Researcher: What surface does the binder cover?

Modeller: A patch of helix and loop, with hydrophobic and charged side chains, on a gammaproteobacterial TraR/DksA family transcriptional regulator. All structures and binding effects here are inferred by computation, not observed.

Researcher: The target sequence is: MTLYEDIKRQLQAKQMELEQRLSRLKRDAVKPTSRDWSEQAQERENDEVVDALGNETLSELIKVQRALTRIDNEEYLFCSHCGQEIAPARLKVMPYTDLCIQCAEQLSG

The starting minibinder, our first working design, is: SHLLSEEEIVMIMRIVPENFPESVEMDRLVQYYAEEIFERLANGELTEEELRELLIEMLEKFAEFAKDRNEELYRYLMEQLEKVKN

Folding the sequences together gives this model.
Amino acid sequence: MTLYEDIKRQLQAKQMELEQRLSRLKRDAVKPTSRDWSEQAQERENDEVVDALGNETLSELIKVQRALTRIDNEEYLFCSHCGQEIAPARLKVMPYTDLCIQCAEQLSG
Amino acid sequence: SHLLSEEEIVMIMRIVPENFPESVEMDRLVQYYAEEIFERLANGELTEEELRELLIEMLEKFAEFAKDRNEELYRYLMEQLEKVKN
């Protein structure tokens, strides 16, 4: 219960952080175009970095949301492939995983 | 001075697999050290020196894996290794 509640609290805080980060990245992406050529080139490079960070942030947010859904459905502690318990130490360091180590090895092979 | 805190150890073990998400070898290393460290800490079965030795071993293996694969991660891990050795 304590580990379960701590992980849920951490995931909820992470969800909030990632949502705020996406909001900031969207604001930066709509900045006005620069009035000179040198600034326009720099702004295009910054836009590509912001787009990449936005995609990365969205991907992580999806993983966090899936983990929270699994907690709400009382599925978080169990491997989605074989149904056995995922080691608590594994969840502590891989909070987004839905696979035990054995299934993770089989499926990546 | 003090070894890495539990929070710092967890952070290192989360960052490393995020950089190699499809590596079975890395996944196994992380699970092994997470069990050796956190289960034994919870049971009061690790001395400070035993924890230090496990952390050095873990960081050396993580750094060896990151070498020639992710330079920034390698440098970060080597910095943590030096901190633990001192």
């Amino acid at each position: 219960m304590t580990l379960y509640e701590d992980i849920k609290r951490q995931l909820q805080a992470k969800q909030m952080e990632l949502e705020q980060r996406l909001s900031r990245l969207k604001r930066d992406a709509v900045k006005p175009t620069s009035r000179d050529w040198s600034e326009q080139a720099q702004e295009r490079e910054n836009d590509e970095v912001v787009d990449a960070l936005g995609n990365e942030t969205l991907s992580e947010l999806i993983k966090v949301q899936r983990a929270l859904t699994r907690i709400d459905n009382e599925e978080y502690l169990f491997c989605s492939h074989c149904g056995q318990e995922i080691a608590p130490a594994r969840l502590k360091v891989m909070p987004y995983t839905d696979l035990c180590i054995q299934c993770a090895e089989q499926l990546s092979g | 001075s003090h070894l890495l805190s539990e929070e710092e150890i967890v952070m290192i073990m989360r960052i490393v697999p995020e950089n190699f998400p499809e590596s079975v070898e890395m996944d196994r290393l992380v699970q092994y050290y997470a069990e050796e460290i956190f289960e034994r800490l919870a049971n009061g079965e690790l001395t400070e020196e035993e924890l230090r030795e496990l952390l050095i071993e873990m960081l050396e293996k993580f750094a060896e894996f990151a070498k020639d694969r992710n330079e920034e991660l390698y440098r970060y891990l080597m910095e943590q290794l030096e901190k633990v050795k001192n």

Binder loop residue D68 has no lasting target contact. Does D68->E at least equal the working design?

Modeller: Yes, it is predicted to match it. The longer acid also stays clear of the target, and is not adopted.

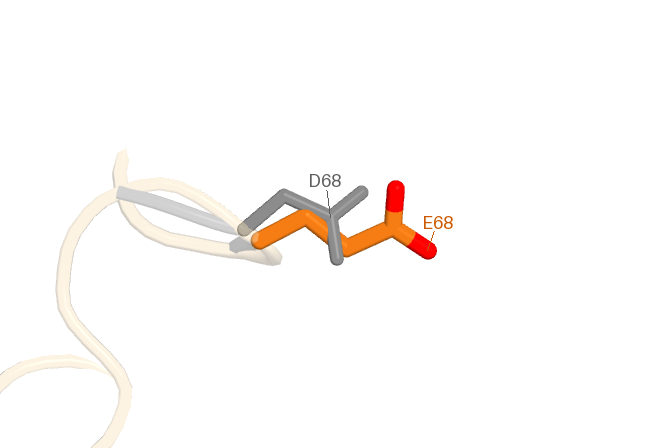
D68->E, with no target residue nearby; close-ups show old side chains gray, new ones orange and target residues blue. The close-ups each come from a single predicted structure, whose polar contacts are dashed; only those that persist from model to model count as bonds in the text.

Researcher: Binder V10 and F38 rest against target K92. Do V10->L and F38->Y together help or hinder?

Modeller: Neither, by prediction. Both larger side chains still meet K92, while binder E6 loses its salt bridge to it. The working design stays.

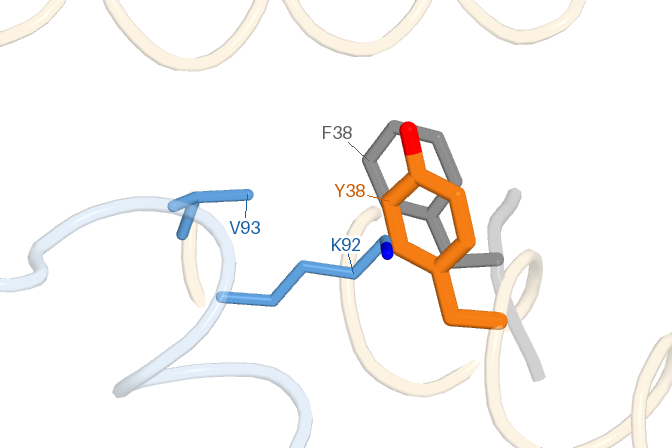
F38->Y beside target K92 and V93.

Researcher: Binder M13 lies against target V93. What follows from M13->I?

Modeller: Unaltered predicted binding. Isoleucine keeps the contact, so either hydrophobic shape seems adequate. M13 stays.

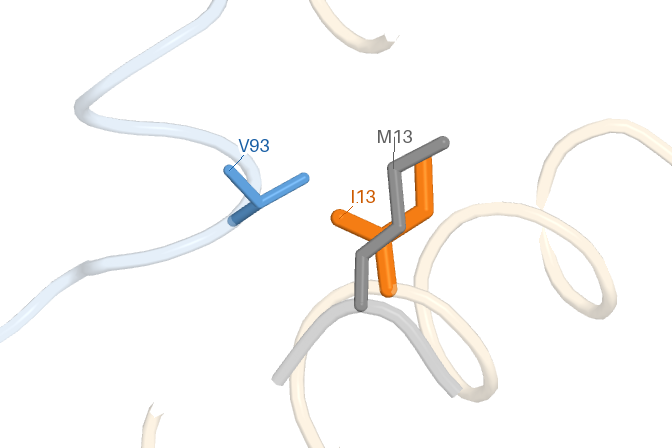
M13->I beside target V93.

Researcher: Binder L4, in a loop, has no stable contact, and V24 touches target E105. Are L4->P and V24->I worth keeping?

Modeller: Yes, predicted binding improves, and both enter the working design. P4 makes no contact, while I24 also reaches target A104, although binder V30 loses target M94. The extra carbon may improve packing, but neither replacement is isolated.

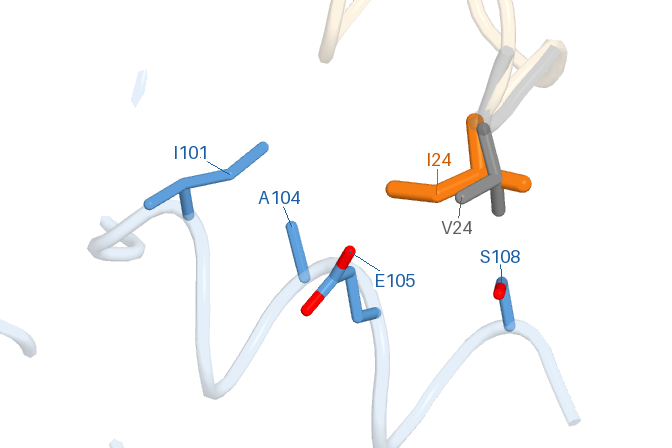
V24->I near target I101, A104, E105 and S108.

Researcher: Binder V10 meets target K92, E35 grazes target A87 and A89, and M78 has no regular partner. How do V10->R, E35->D and M78->E change affinity?

Modeller: They are predicted to lower it sharply, leaving no reliable binding arrangement. Arginine beside K92 could bring charge repulsion, though any of the three may contribute.

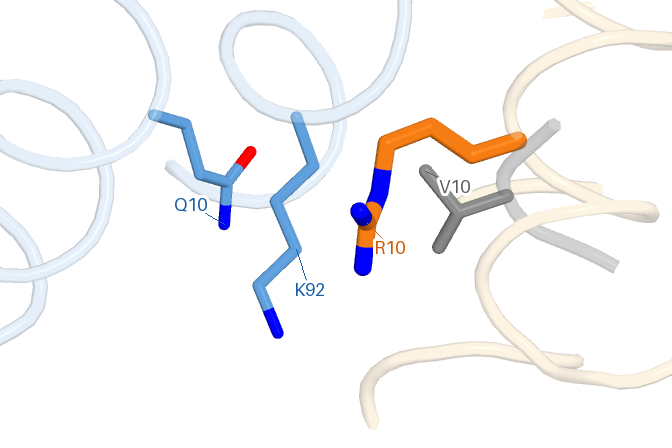
V10->R near target Q10 and K92.

Researcher: Binder M13 touches target V93, and A34 touches A89 and V93. Binder R14 hydrogen-bonds to target Q10 and the K92 backbone, and lies against V93 and P95. Do M13->F, R14->L and A34->F improve binding?

Modeller: No, predicted binding is far worse, and the binder's placement becomes uncertain. Leucine's side chain cannot hydrogen-bond, and two new rings may crowd V93.

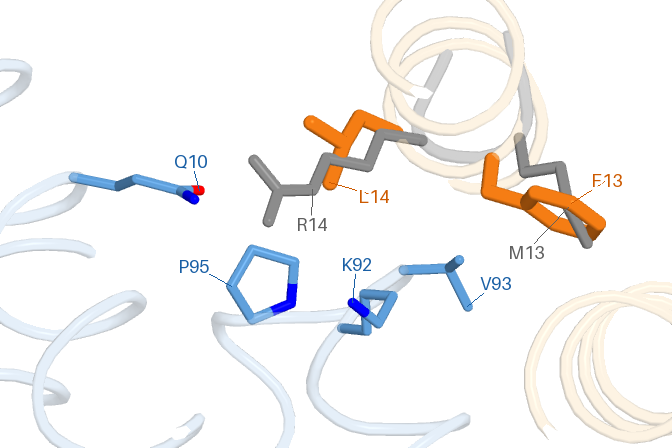
R14->L and M13->F overlaid on the earlier pose, near target Q10, K92, V93 and P95.

Researcher: Binder D27 forms a salt bridge with target R90 and touches M94 and I101. Does D27->N hold its own against the working design?

Modeller: No, it is predicted to fall short. Asparagine keeps the packing but offers R90 only a neutral hydrogen bond. With size nearly unchanged, the negative charge probably matters.

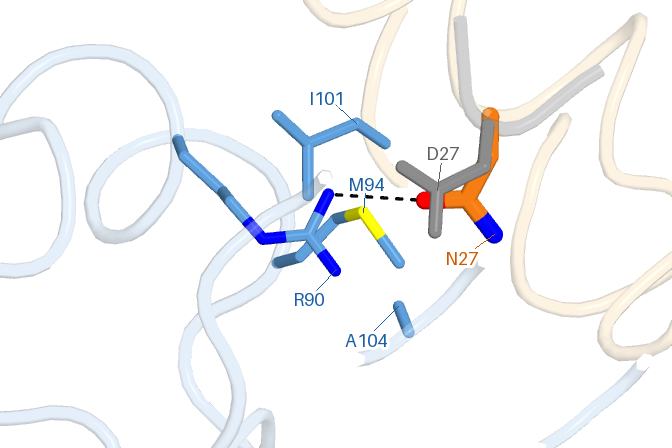
D27->N near target R90, M94 and I101.

Researcher: Binder Q31 hydrogen-bonds to target R90 and rests against it and I101. What is your verdict on Q31->T?

Modeller: A predicted help, so T31 joins the working design. It preserves those contacts, while binder I24 gains target S108 and binder D27 loses I101. The shorter, branched side chain may let the helix settle more favorably.

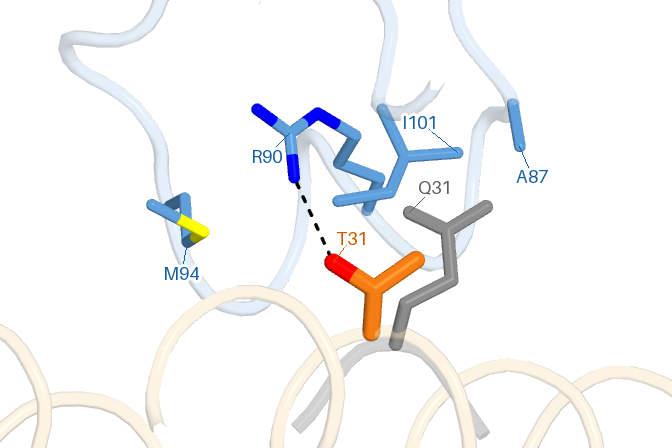
Q31->T near target R90, M94 and I101.

Researcher: Binder R14 links target Q10, K92, V93 and P95, E35 now rests on target A87, and K67 has no partner. Summarise the effect of R14->Q, E35->M and K67->R.

Modeller: Essentially unchanged predicted binding, so none is kept. Q14 retains the K92 backbone bond and V93 contact but loses Q10 and P95. M35 touches A87, and R67 remains free. Arginine seems replaceable at 14, at least in this combination.

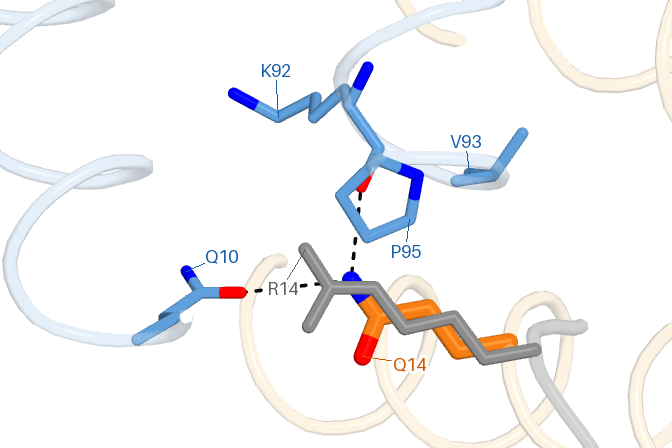
R14->Q near target Q10, K92, V93 and P95.

Researcher: Binder R14 has those same partners, and I24 covers target A104, E105 and S108. Would R14->H with I24->M be worth adopting?

Modeller: No, predicted binding declines. H14 keeps P95 but bonds to the V93 backbone in place of Q10 and K92. M24 adds target I101. Losing the K92 bond may outweigh that gain, or methionine may fit less well.

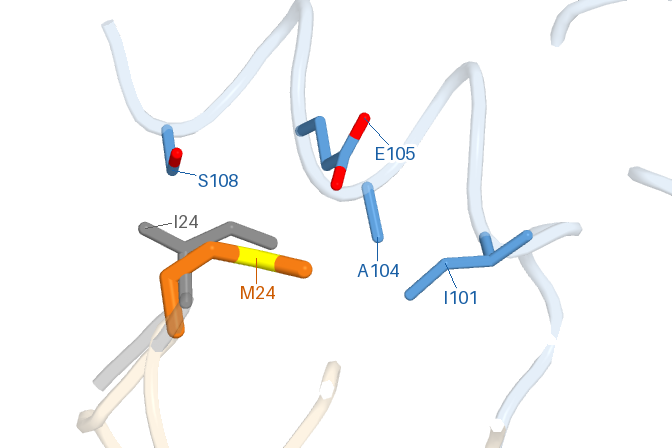
I24->M near target I101, A104, E105 and S108.

Researcher: Binder I24 covers that same patch, D27 pairs with target R90 and touches M94, and A34 meets target A89 and V93. What do I24->V, D27->W and A34->R do to affinity?

Modeller: Predicted affinity drops steeply, with no dependable model of the complex. Tryptophan cannot form the salt bridge, and arginine may not fit alanine's space. Valine served in the starting design, so is less suspect.

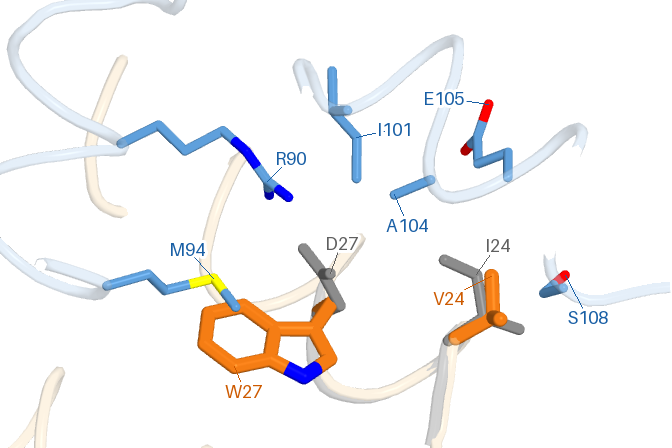
D27->W and I24->V overlaid on the earlier pose, near target R90, M94, A104 and E105.

Researcher: Binder loop residue P21 has no persistent contact. Does P21->E improve binding?

Modeller: No, it is predicted to be roughly neutral. E21 finds no partner, although binder E18 no longer sits near the like-charged target E60. P21 stays.

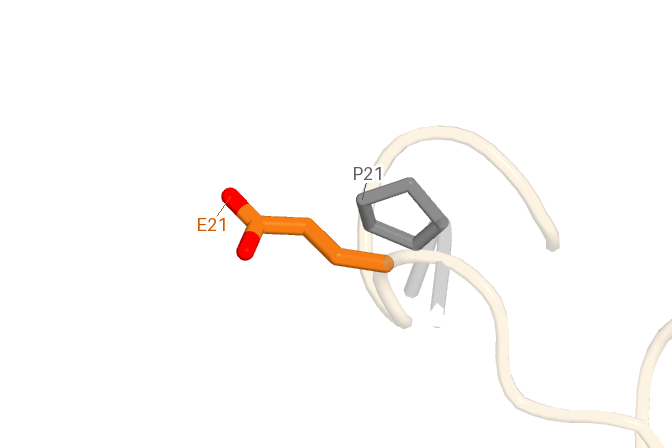
P21->E, with no target residue nearby.

Researcher: In the working design, binder E18 remains near target E60. Is E18->Q at least as good?

Modeller: Yes, predicted binding is level. Q18 removes the charge and makes no lasting contact, suggesting any repulsion costs little. E18 stays.

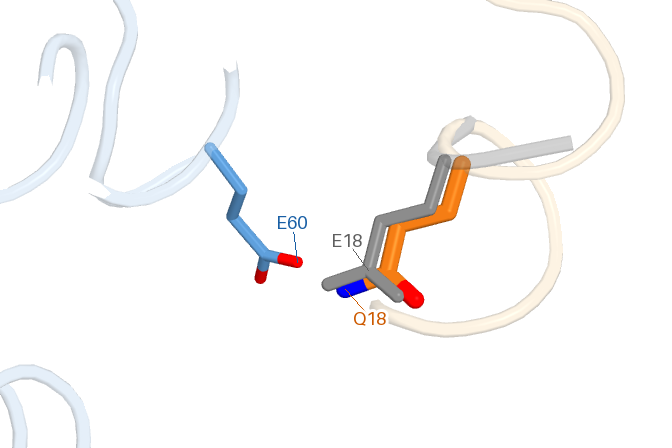
E18->Q beside target E60.

Researcher: Neither binder P21 nor K85 engages the target. Are P21->E and K85->Q a help or a hindrance?

Modeller: Neither, in the prediction, and they are not kept. Q85 remains free, while E21 now forms a salt bridge with target K63. That bridge is absent with P21->E alone, so it may be fragile.

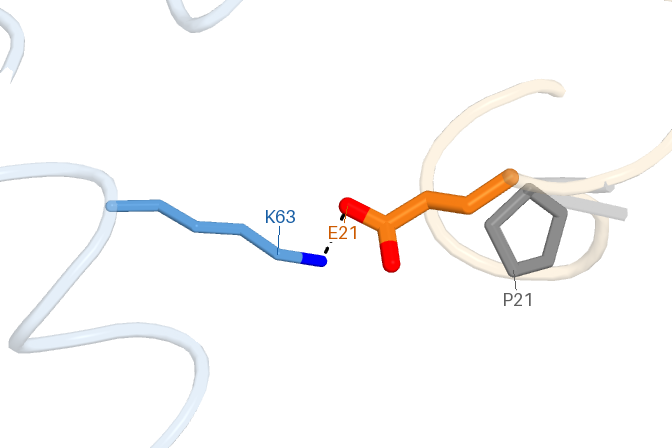
P21->E beside target K63.

Researcher: Binder R14 bonds to target Q10 and K92, and A34 sits against target A89 and V93. What results from R14->F with A34->K?

Modeller: Greatly reduced predicted binding, with no trustworthy placement. Phenylalanine forfeits the side-chain hydrogen bonds, and lysine puts bulk and charge against a hydrophobic spot. Either could be responsible.

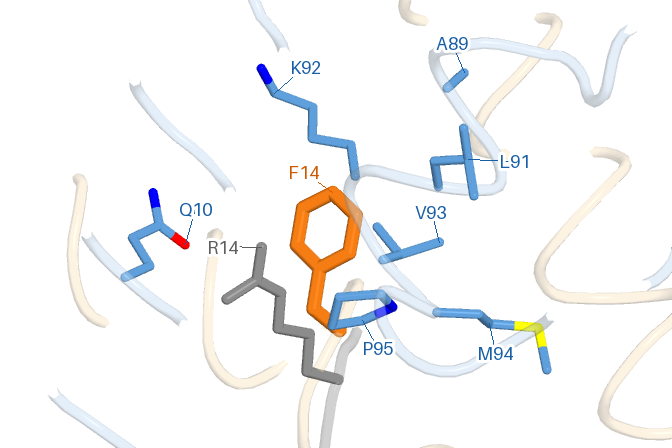
R14->F overlaid on the earlier pose, near target Q10, K92, V93 and P95.

Researcher: Binder P17 now only brushes target V93, E18 neighbors target E60, and Y76 has no contact. Are P17->A, E18->Q and Y76->F worth keeping?

Modeller: Yes, predicted binding improves, and the working design takes all three. A17 grazes target V93 and M94, Q18 grazes target E60 and Y96, and F76 stays away. These faint contacts don't explain the gain, and E18->Q alone is neutral. Removing proline might steady the first helix.

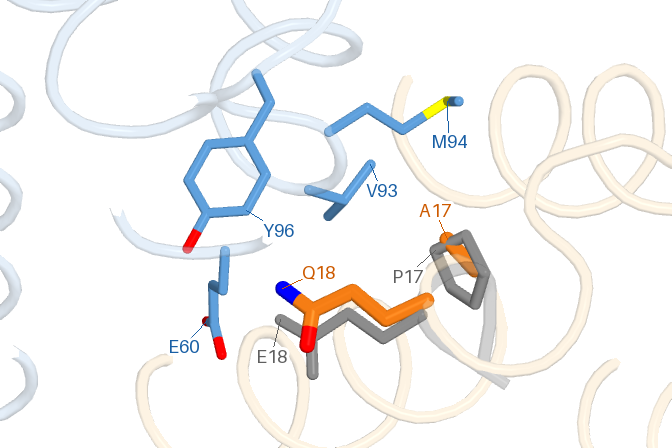
P17->A and E18->Q near target E60, V93, M94 and Y96.

Researcher: Binder R14 keeps its hydrogen bonds, D27 pairs with target R90, and F38 covers target K92 and V93. How do R14->S, D27->Q and F38->I affect affinity?

Modeller: They are predicted to lower it. S14 bonds only to the V93 backbone, Q27 keeps M94 but merely hydrogen-bonds to R90, and I38 scarcely reaches K92. Binder R28 also loses packing against target E105. The missing charge echoes D27->N, though the other losses may contribute.

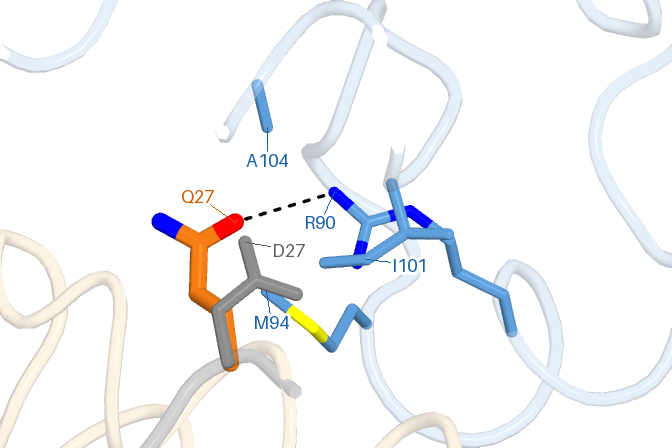
D27->Q near target R90, M94 and I101.

Researcher: Binder D27 and R28 form salt bridges with target R90 and E105, respectively. Do D27->W and R28->I improve binding?

Modeller: No, they make predicted binding much worse, and no convincing complex emerges. Removing both charge pairs is a plausible cause, perhaps worsened by tryptophan's bulk.

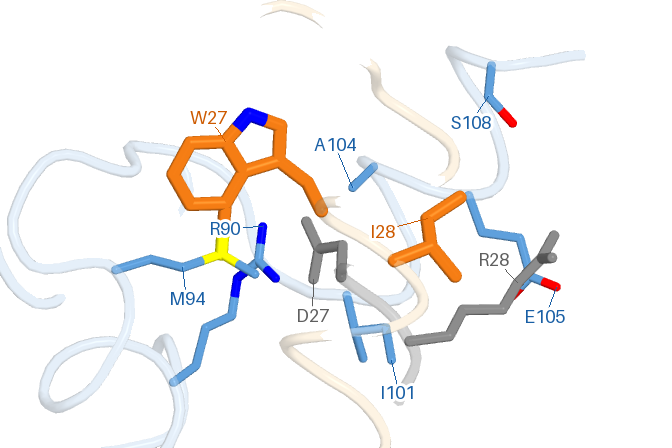
D27->W and R28->I near target R90, M94, I101 and E105.

Researcher: Which design is best overall?

Modeller: The one carrying L4->P, P17->A, E18->Q, V24->I, Q31->T and Y76->F. It is predicted to bind far better than the start, with a confidently modelled interface.

Its sequence is: SHLPSEEEIVMIMRIVAQNFPESIEMDRLVTYYAEEIFERLANGELTEEELRELLIEMLEKFAEFAKDRNEELYRFLMEQLEKVKN

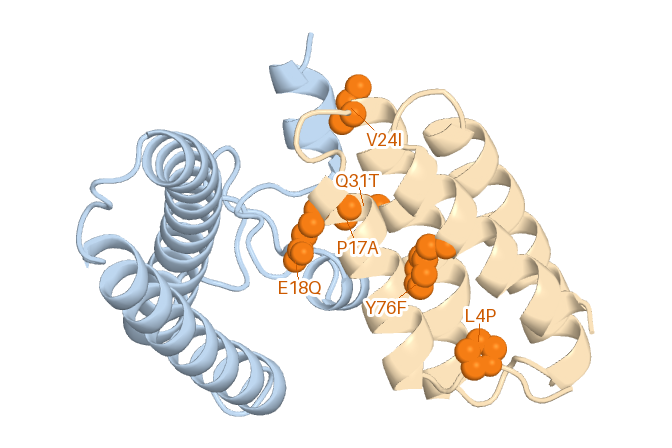
The final complex, target pale blue and binder pale orange, with changed side chains as orange spheres.

Researcher: What does this target want from a binder?

Modeller: The predictions favor hydrophobic cover over target V93 and the K92 side chain, supplied by binder V10, M13, V30, A34 and F38. Charge pairs flank it: binder E6 with target K92, D27 with R90, and R28 with E105. Of these, D27 has the clearest support.

They also favor compact, polar threonine at binder position 31, and a hydrogen-bond donor at 14, arginine or possibly glutamine, that reaches the target K92 backbone. Isoleucine suits 24, against target A104, E105 and S108, though its benefit is never isolated.

They argue against removing the charge at 27. More tentatively, since these changes come only in combinations, they disfavor bulk at 34, hydrophobic residues at 14 and 28, and positive charge at 10.